Editing a nanobody against a DUF7710 domain-containing protein

The target is a DUF7710 domain-containing protein from Bacteroidota, or possibly one domain of it: MTEVWVFHGAGGRFTSGVFSTQAQAEVFINRYRLTGILTKYPVDSSAYDWAIQEKLFTPTKPAHYEAGFIQRFTTASQEHYHYDPDDLG

The starting binder is a 121-residue nanobody (VHH): QVQLVESGGGLVQAGGSLRLSCAASGFTLSNYVVTWYRQAPGKEREWVAAIEVDTGLAHYADSVKGRFTISRDNAKNTVYLQMNSLKPEDTAVYYCNVYVLDPGYRIRSYWGQGTQVTVSA

Predicted starting complex, target first:
């Protein structure tokens, strides 16, 4: 597999689930009516390296090559979805 | 627009069978997860089973595993819940649910109106 889906629940300190497909993640989210963000990540690649490879980020400053920047790198360009449960009316 | 309609509920004696249907209109189920819930009076809504419509992969709560089978018919845009060996404890209103992508990267949950299943002792 080249990608995974990572669920971070609202109010959670850490990721609470990693899934091979969005459908698998949605089974979990729907089963417990969870609130949170489901994000697609490449396997064996950092968000930083992935974003550069996909032309979604171009380093232009010395700071962009520093460990502090790289280790905290995230991008809204990763495919992601917000889950908010609806109740029966 | 998105609509789900459940049908197939009724009164049945313990040990009997029913098949519930969840028919979708306004969208095609093929890329979605369809989930069955049930709710008995005075109780919290309970997750029962789910199907990944694209693959047909099914998931079951322990309380119904081996007795219920969820399936789909993509030509009819419908998901089924075959309920066998029914027990009085299965008495509830059964709802189907789907998550659908709304604008702004938001996934919204849509429900049918429910179908009553009553299992007599």
């Amino acid at each position: 597999m080249t990608e995974v889906w990572v669920f971070h629940g609202a109010g959670g300190r850490f990721t609470s689930g990693v899934f091979s497909t969005q459908a698998q993640a949605e089974v979990f989210i729907n089963r417990y009516r969870l609130t949170g963000i489901l994000t697609k990540y490449p396997v064996d690649s950092s968000a930083y390296d992935w974003a550069i490879q996909e032309k979604l980020f171009t380093p232009t400053k010395p700071a962009h090559y520093e460990a502090g920047f790289i280790q905290r790198f995230t991008t809204a360009s990763q495919e992601h979805y917000h889950y908010d449960p609806d109740d029966l009316g | 627009q998105v609509q789900l309609v459940e049908s197939g509920g009724g009164l049945v004696q313990a040990g009997g069978s029913l098949r519930l249907s969840c028919a979708a209109s306004g969208f095609t189920l093929s890329n979605y997860v369809v989930t069955w819930y049930r709710q008995a009076p005075g109780k919290e809504r309970e997750w029962v089973a789910a199907i990944e419509v694209d693959t047909g992969l099914a998931h079951y709560a322990d309380s119904v595993k081996g007795r219920f089978t969820i399936s789909r018919d993509n030509a009819k845009n419908t998901v089924y819940l075959q309920m066998n060996s029914l027990k009085p404890e299965d008495t509830a209103v059964y709802y189907c649910n789907v998550y659908v992508l709304d604008p702004g990267y938001r996934i919204r949950s849509y429900w049918g109106q429910g179908t009553q299943v009553t299992v007599s002792a």

The site has a helical part, which includes target Ala23, Glu26, Val27, Asn30 and Arg31, with Arg33 just beyond. It also takes in a strand, His80 to Tyr83, and a loop carrying Asp84, Asp86 and Asp87. The nanobody starts with CDR1, CDR2 and some framework residues against the helix, while CDR3 reaches both helix and strand. Numbering is sequential along each chain, with no antibody scheme applied. Every structure and outcome here comes from computation, with nothing measured at the bench.

1. With Y105G, the binder may well bind the target about as before. In CDR3, Tyr105 lies against target Tyr81 and makes a backbone hydrogen bond with target His82, whereas glycine only grazes Tyr81. The ring seems dispensable here, but nothing is gained, so the starting design remains the running best.

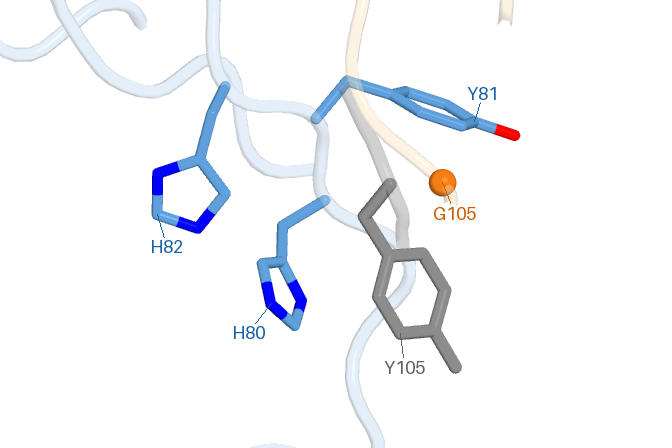
Y105G beside target His80, Tyr81 and His82, with the old side chain in gray, the new in orange and the target's residues in blue. Each close-up shows one of several predicted models, with close polar atoms joined by dashes; the discussion ignores those that don't recur across predictions.

2. Following Y99R and R108K, both in CDR3, the binder is predicted to bind more strongly. Tyr99 touches target Glu26, Ile29, Asn30 and Tyr83 and hydrogen bonds to Arg33. Arg99 keeps target Glu26 and Tyr83 and hydrogen bonds to Asn30 and the Asp84 backbone, though binder Thr35 and Tyr37 lose some contact with Asn30. A positive hydrogen bond donor plausibly suits these acidic surroundings. Position 108 makes no lasting contact either way, but the edits are not tested separately. Both carry forward.

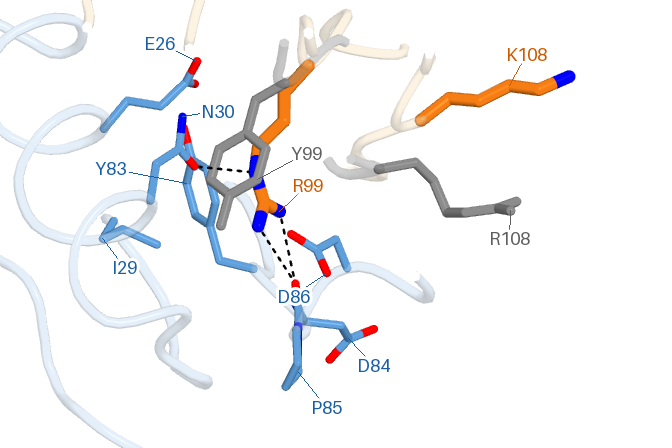
Y99R and R108K, with target Glu26, Asn30, Tyr83 and Asp84.

3. For the R99G and L101I variant, predicted affinity falls sharply relative to the running best. Glycine removes the side chain linking the target's helix and strand, and isoleucine reshapes a CDR3 residue that rests on target Tyr81. The candidate cannot be placed reliably on the target, so its new contacts are unknown.

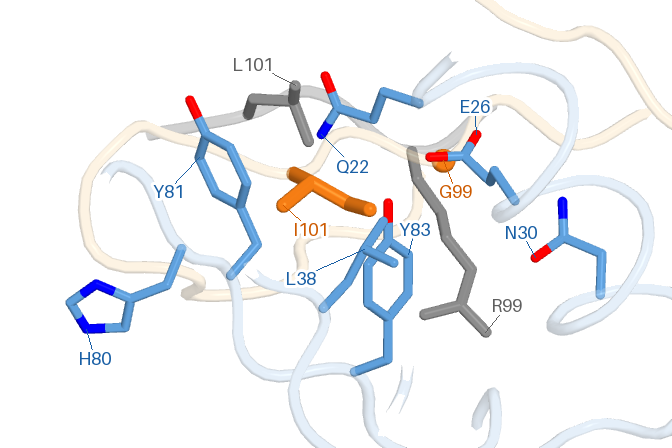
R99G and L101I overlaid on the earlier pose, with target Glu26, Asn30, Tyr81 and Tyr83.

4. With the running best as the baseline, H59T and Y105T greatly lower computed affinity. Beforehand, CDR2 His59 covers target Val27, and binder Tyr105 lies along target Glu79, His80 and Tyr81. No dependable binding arrangement emerges afterward. Short, branched threonine may be a poor substitute for either ring.

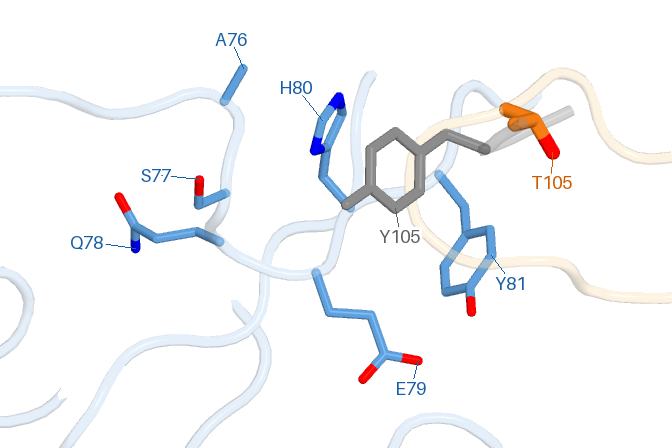
Y105T overlaid on the earlier pose, with target Glu79, His80 and Tyr81.

5. Let's talk about I107A, which is predicted to help binding. CDR3 Ile107 sits against target Tyr81 and Tyr83. Alanine keeps Tyr83 and makes a backbone hydrogen bond with target His82. Binder Gly104 also pairs with the backbone of target His80, while binder Pro103 reaches target Tyr81 and binder Leu101 reaches target Gln22. A smaller side chain probably lets the loop settle along the strand. This candidate becomes the running best.

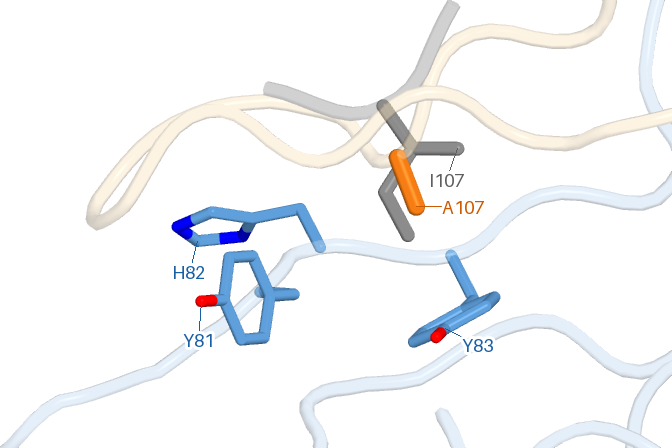
I107A, with target Tyr81, His82 and Tyr83.

6. Next to the running best, the H59W and G104N variant is expected to bind worse. Trp59 keeps target Val27 and adds Gln24, but Asn104 loses the backbone bond to target His80, and binder Val33, Leu101 and Pro103 each shed a contact. Glycine may allow a loop shape that asparagine disfavors, although the tryptophan could also be responsible.

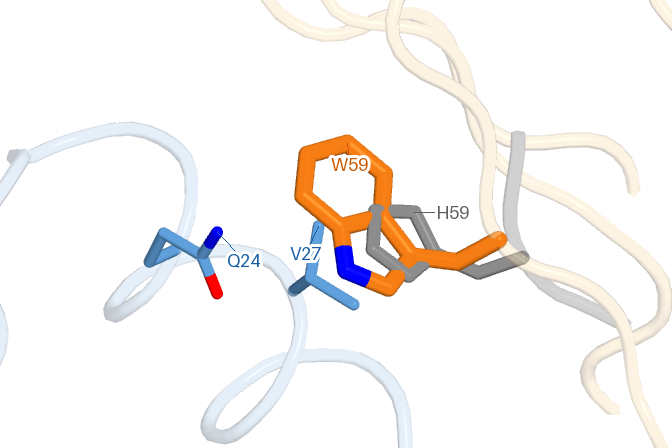
H59W, with target Gln24 and Val27.

7. With R106Q, the binder is predicted to bind far less avidly. CDR3 Arg106 lies against target Asp84 and forms a salt bridge with it. Glutamine is shorter and neutral, and the candidate finds no convincing position on the target. The lost charge pairing is the likely cause.

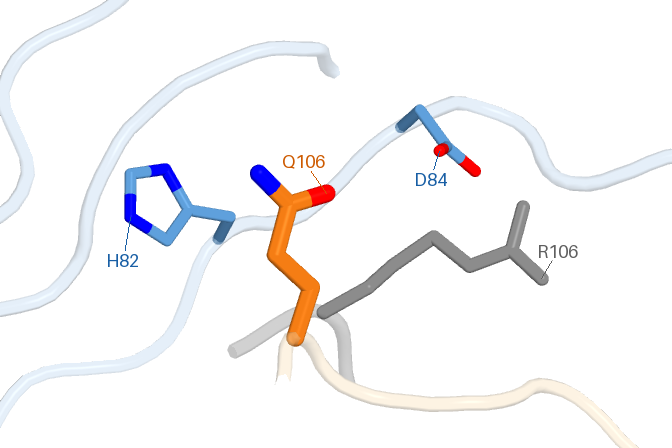
R106Q overlaid on the earlier pose, with target His82 and Asp84.

8. Following S109Y, modelled binding is much weaker. CDR3 Ser109 tucks against target Asp86. The tyrosine variant's placement is too uncertain to give contacts, but a large ring may simply not fit beside the acidic loop.

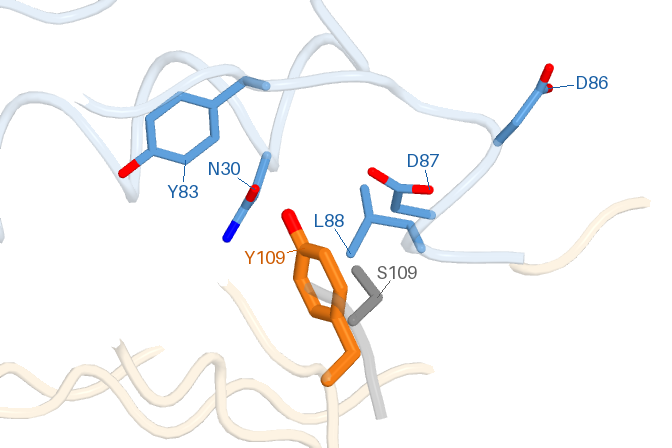
S109Y, with target Tyr83, Asp86, Asp87 and Leu88.

9. For the R99K variant, predicted affinity drops far below the running best. Lysine keeps the positive charge, yet no reliable complex results. Arginine's flat guanidinium group donates hydrogen bonds in several directions, here to target Asn30 and the Asp84 backbone, and lysine's single amine probably cannot span the two.

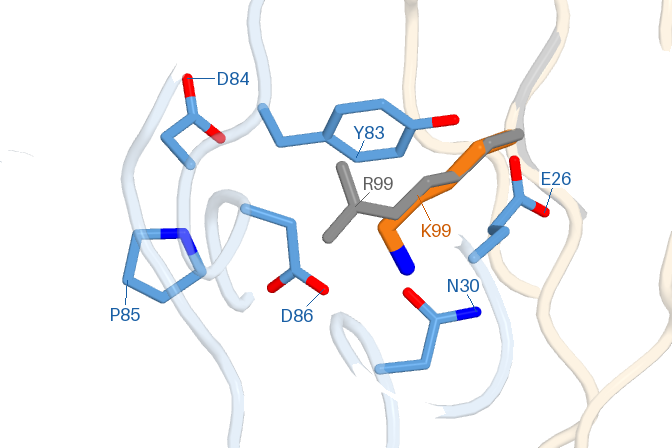
R99K overlaid on the earlier pose, with target Glu26, Asn30, Tyr83 and Asp84.

10. With the running best as the baseline, P103I keeps predicted affinity about level. CDR3 Pro103 touches target Tyr81, and isoleucine keeps that contact while adding target Glu79. An extra contact need not be an advantage, and the edit is not kept.

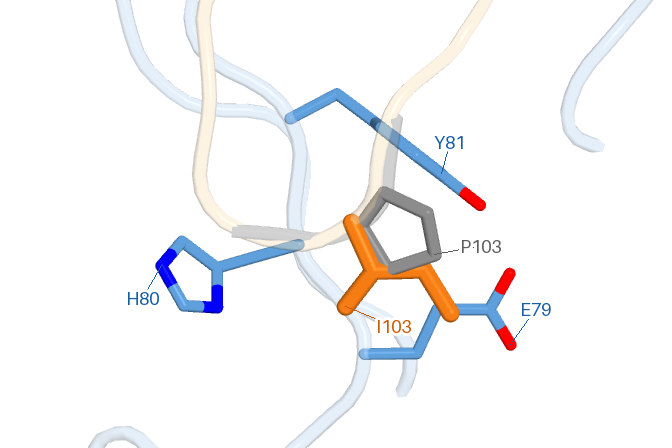
P103I, with target Glu79, His80 and Tyr81.

11. Consider T35L with S109W, a pair expected to hurt binding badly. Leucine lacks the hydroxyl that CDR1 Thr35 can offer in its hydrogen bond to target Asn30, and tryptophan puts bulk where serine meets target Asp86. Either could be costly, and there is no trustworthy bound structure to consult.

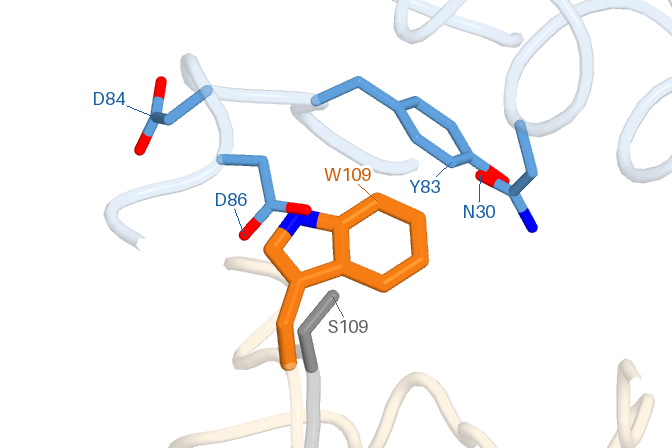
S109W, with target Asn30, Tyr83, Asp84 and Asp86.

12. Next to the running best, the Y105V and A107S variant is predicted to bind much worse. Val105 loses the backbone bond that tyrosine makes with target His82. Ser107 keeps its own and adds a hydrogen bond to target Asp87, but binder Arg99 lets go of the target Asp84 backbone and binder Ser109 leaves target Asp86. Together the edits appear to shift CDR3 unfavorably.

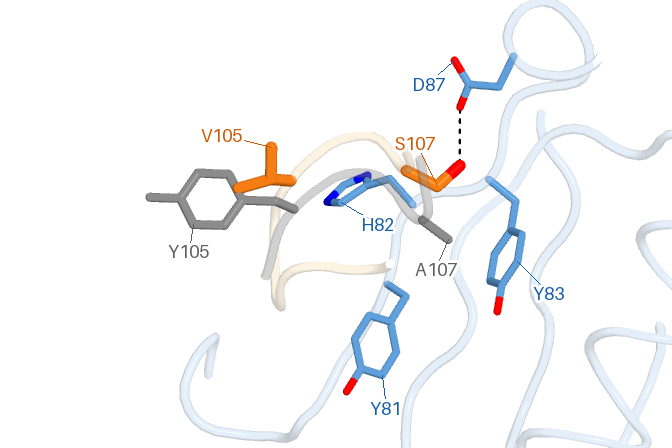
A107S and Y105V, with target Tyr81, His82, Tyr83 and Asp87.

13. With E52L, the binder is expected to bind far less avidly. Both glutamate and leucine at this CDR2 position rest against target Ala23, so the contacts do not explain the loss.

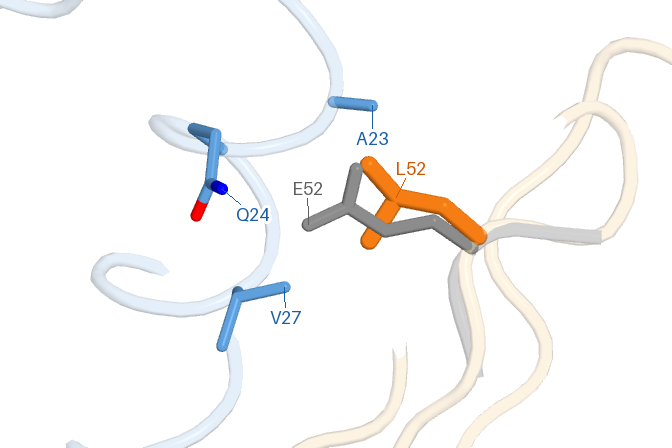
E52L, with target Ala23, Gln24 and Val27.

14. Following N97F and Y105G, the binder is predicted to bind more strongly. At the base of CDR3, Asn97 only brushes target Asn30, whereas phenylalanine lies against both Asn30 and Asp86. Gly105 retains the backbone bond to target His82. Binder Tyr37 gains target Arg33, while binder Pro103 and Gly104 lose their strand contacts. The ring may fill a gap between helix and loop. Y105G alone is neutral in candidate 1, which hints at Phe97 as the cause, but the background differs. Both edits carry forward.

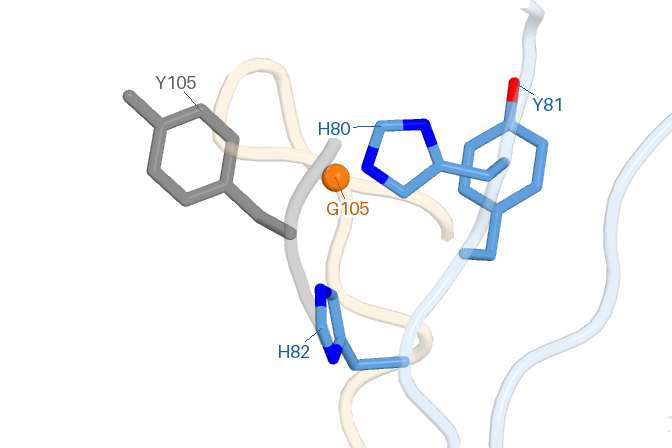
Y105G, with target His80, Tyr81 and His82.

15. For the E52K and R106H variant, computed affinity falls steeply from the new running best. Lysine reverses the charge beside target Ala23, and histidine, short and mostly neutral, is ill suited to the salt bridge with target Asp84. The binding mode is left unresolved, but the result agrees with the earlier losses at both positions.

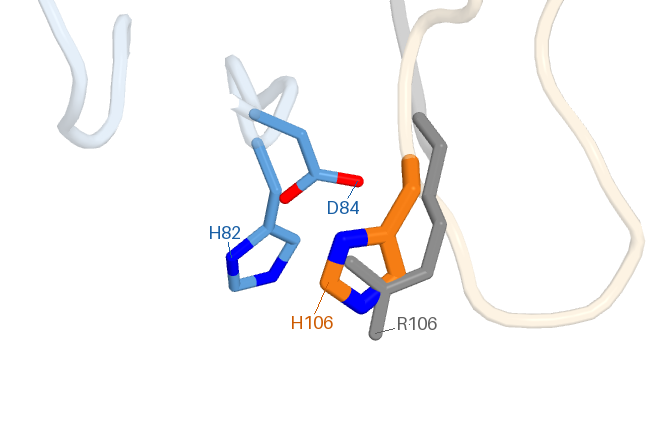
R106H, with target His82 and Asp84.

16. Against the running best, R99G greatly lowers predicted affinity. Glycine holds none of arginine's contacts with target Glu26, Asn30, Tyr83 and Asp84. The damage spreads: binder Val33 loses target Glu26, binder Thr35 its bond to target Asn30, and binder Phe97 its contact with target Asp86. Arg99 seems to organize the surrounding interface.

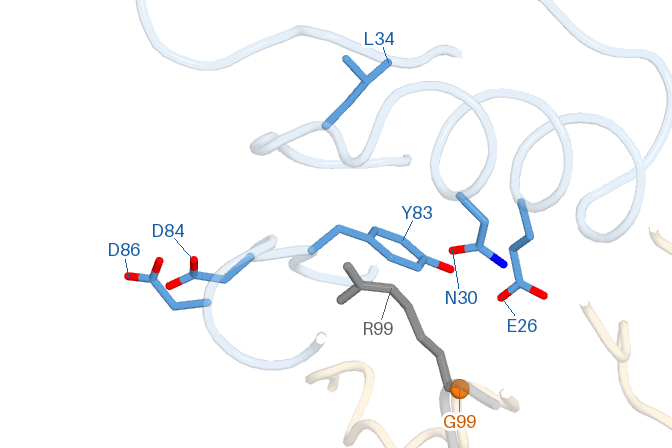
R99G, with target Glu26, Asn30, Tyr83 and Asp84.

17. Now take V33Y with H59Y, which together are predicted to hurt binding severely. CDR1 Val33 nestles among target Ala23, Glu26 and Val27, and binder His59 also meets Val27. The candidate has no clear docking position, perhaps because larger rings crowd the helix.

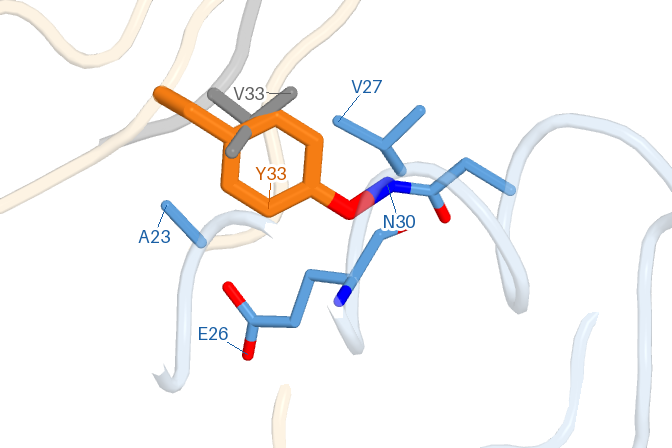
V33Y, with target Ala23, Glu26, Val27 and Asn30.

18. Next to the running best, the V33P and T35V variant is modelled as binding far worse. Proline may distort the backbone where Val33 meets the target helix. Valine has threonine's shape but no hydroxyl for target Asn30. Both explanations are tentative, since the new contacts cannot be established.

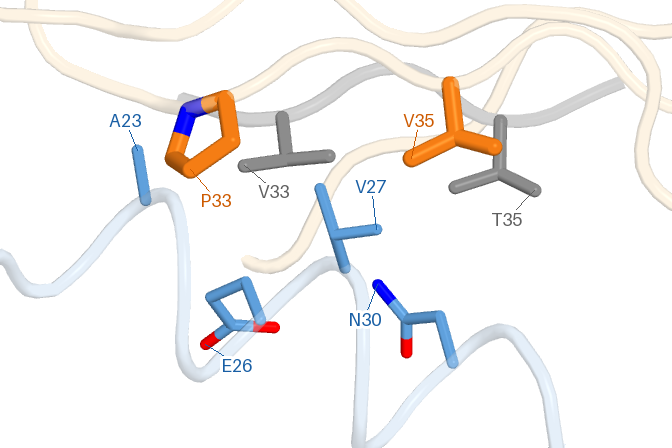
V33P and T35V, with target Ala23, Glu26, Val27 and Asn30.

19. With F97Y, the binder is expected to bind much less avidly. Tyrosine keeps target Asn30 and Asp86, adds Arg33 and hydrogen bonds to Asp86. However, binder Thr35 loses its bond to target Asn30, and framework Trp111 leaves target Asp86. Accommodating the hydroxyl may disturb the neighbors more than the new bond repays.

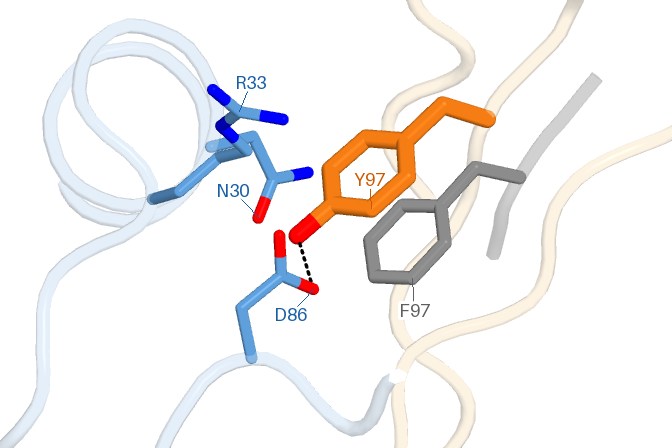
F97Y, with target Asn30, Arg33 and Asp86.

The overall best is candidate 14, carrying N97F, Y99R, Y105G, I107A and R108K. It is predicted to bind far better than the start, with moderate confidence in its modelled interface.

Its sequence is: QVQLVESGGGLVQAGGSLRLSCAASGFTLSNYVVTWYRQAPGKEREWVAAIEVDTGLAHYADSVKGRFTISRDNAKNTVYLQMNSLKPEDTAVYYCFVRVLDPGGRAKSYWGQGTQVTVSA

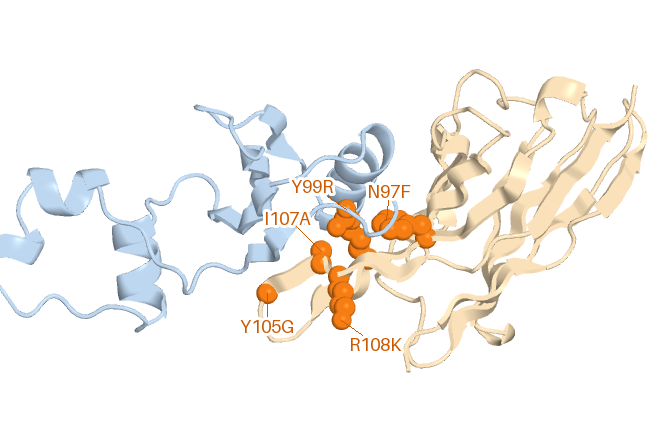
The final complex, with the target in pale blue, the binder in pale orange and side chains that differ from the start as orange spheres.

So what does this target want? The predictions favor arginine at binder position 99, bridging the target's helix and strand, and at 106, paired with target Asp84. Charge alone appears insufficient at 99. They also favor alanine at 107 and accept glycine at 105, both pairing through the backbone with target His82. Near target Asp86, they prefer phenylalanine over tyrosine at binder 97 and a small serine at 109. Position 103 tolerates isoleucine.

Against the helix, the predictions favor keeping binder Glu52, along with compact Val33, hydrogen bonding Thr35 and His59, although those last three are only ever changed in paired edits. They disfavor replacing either interface arginine, putting a large ring at 109, and gaining new hydrogen bonds at the expense of those already made with target Asn30, His82 and Asp84.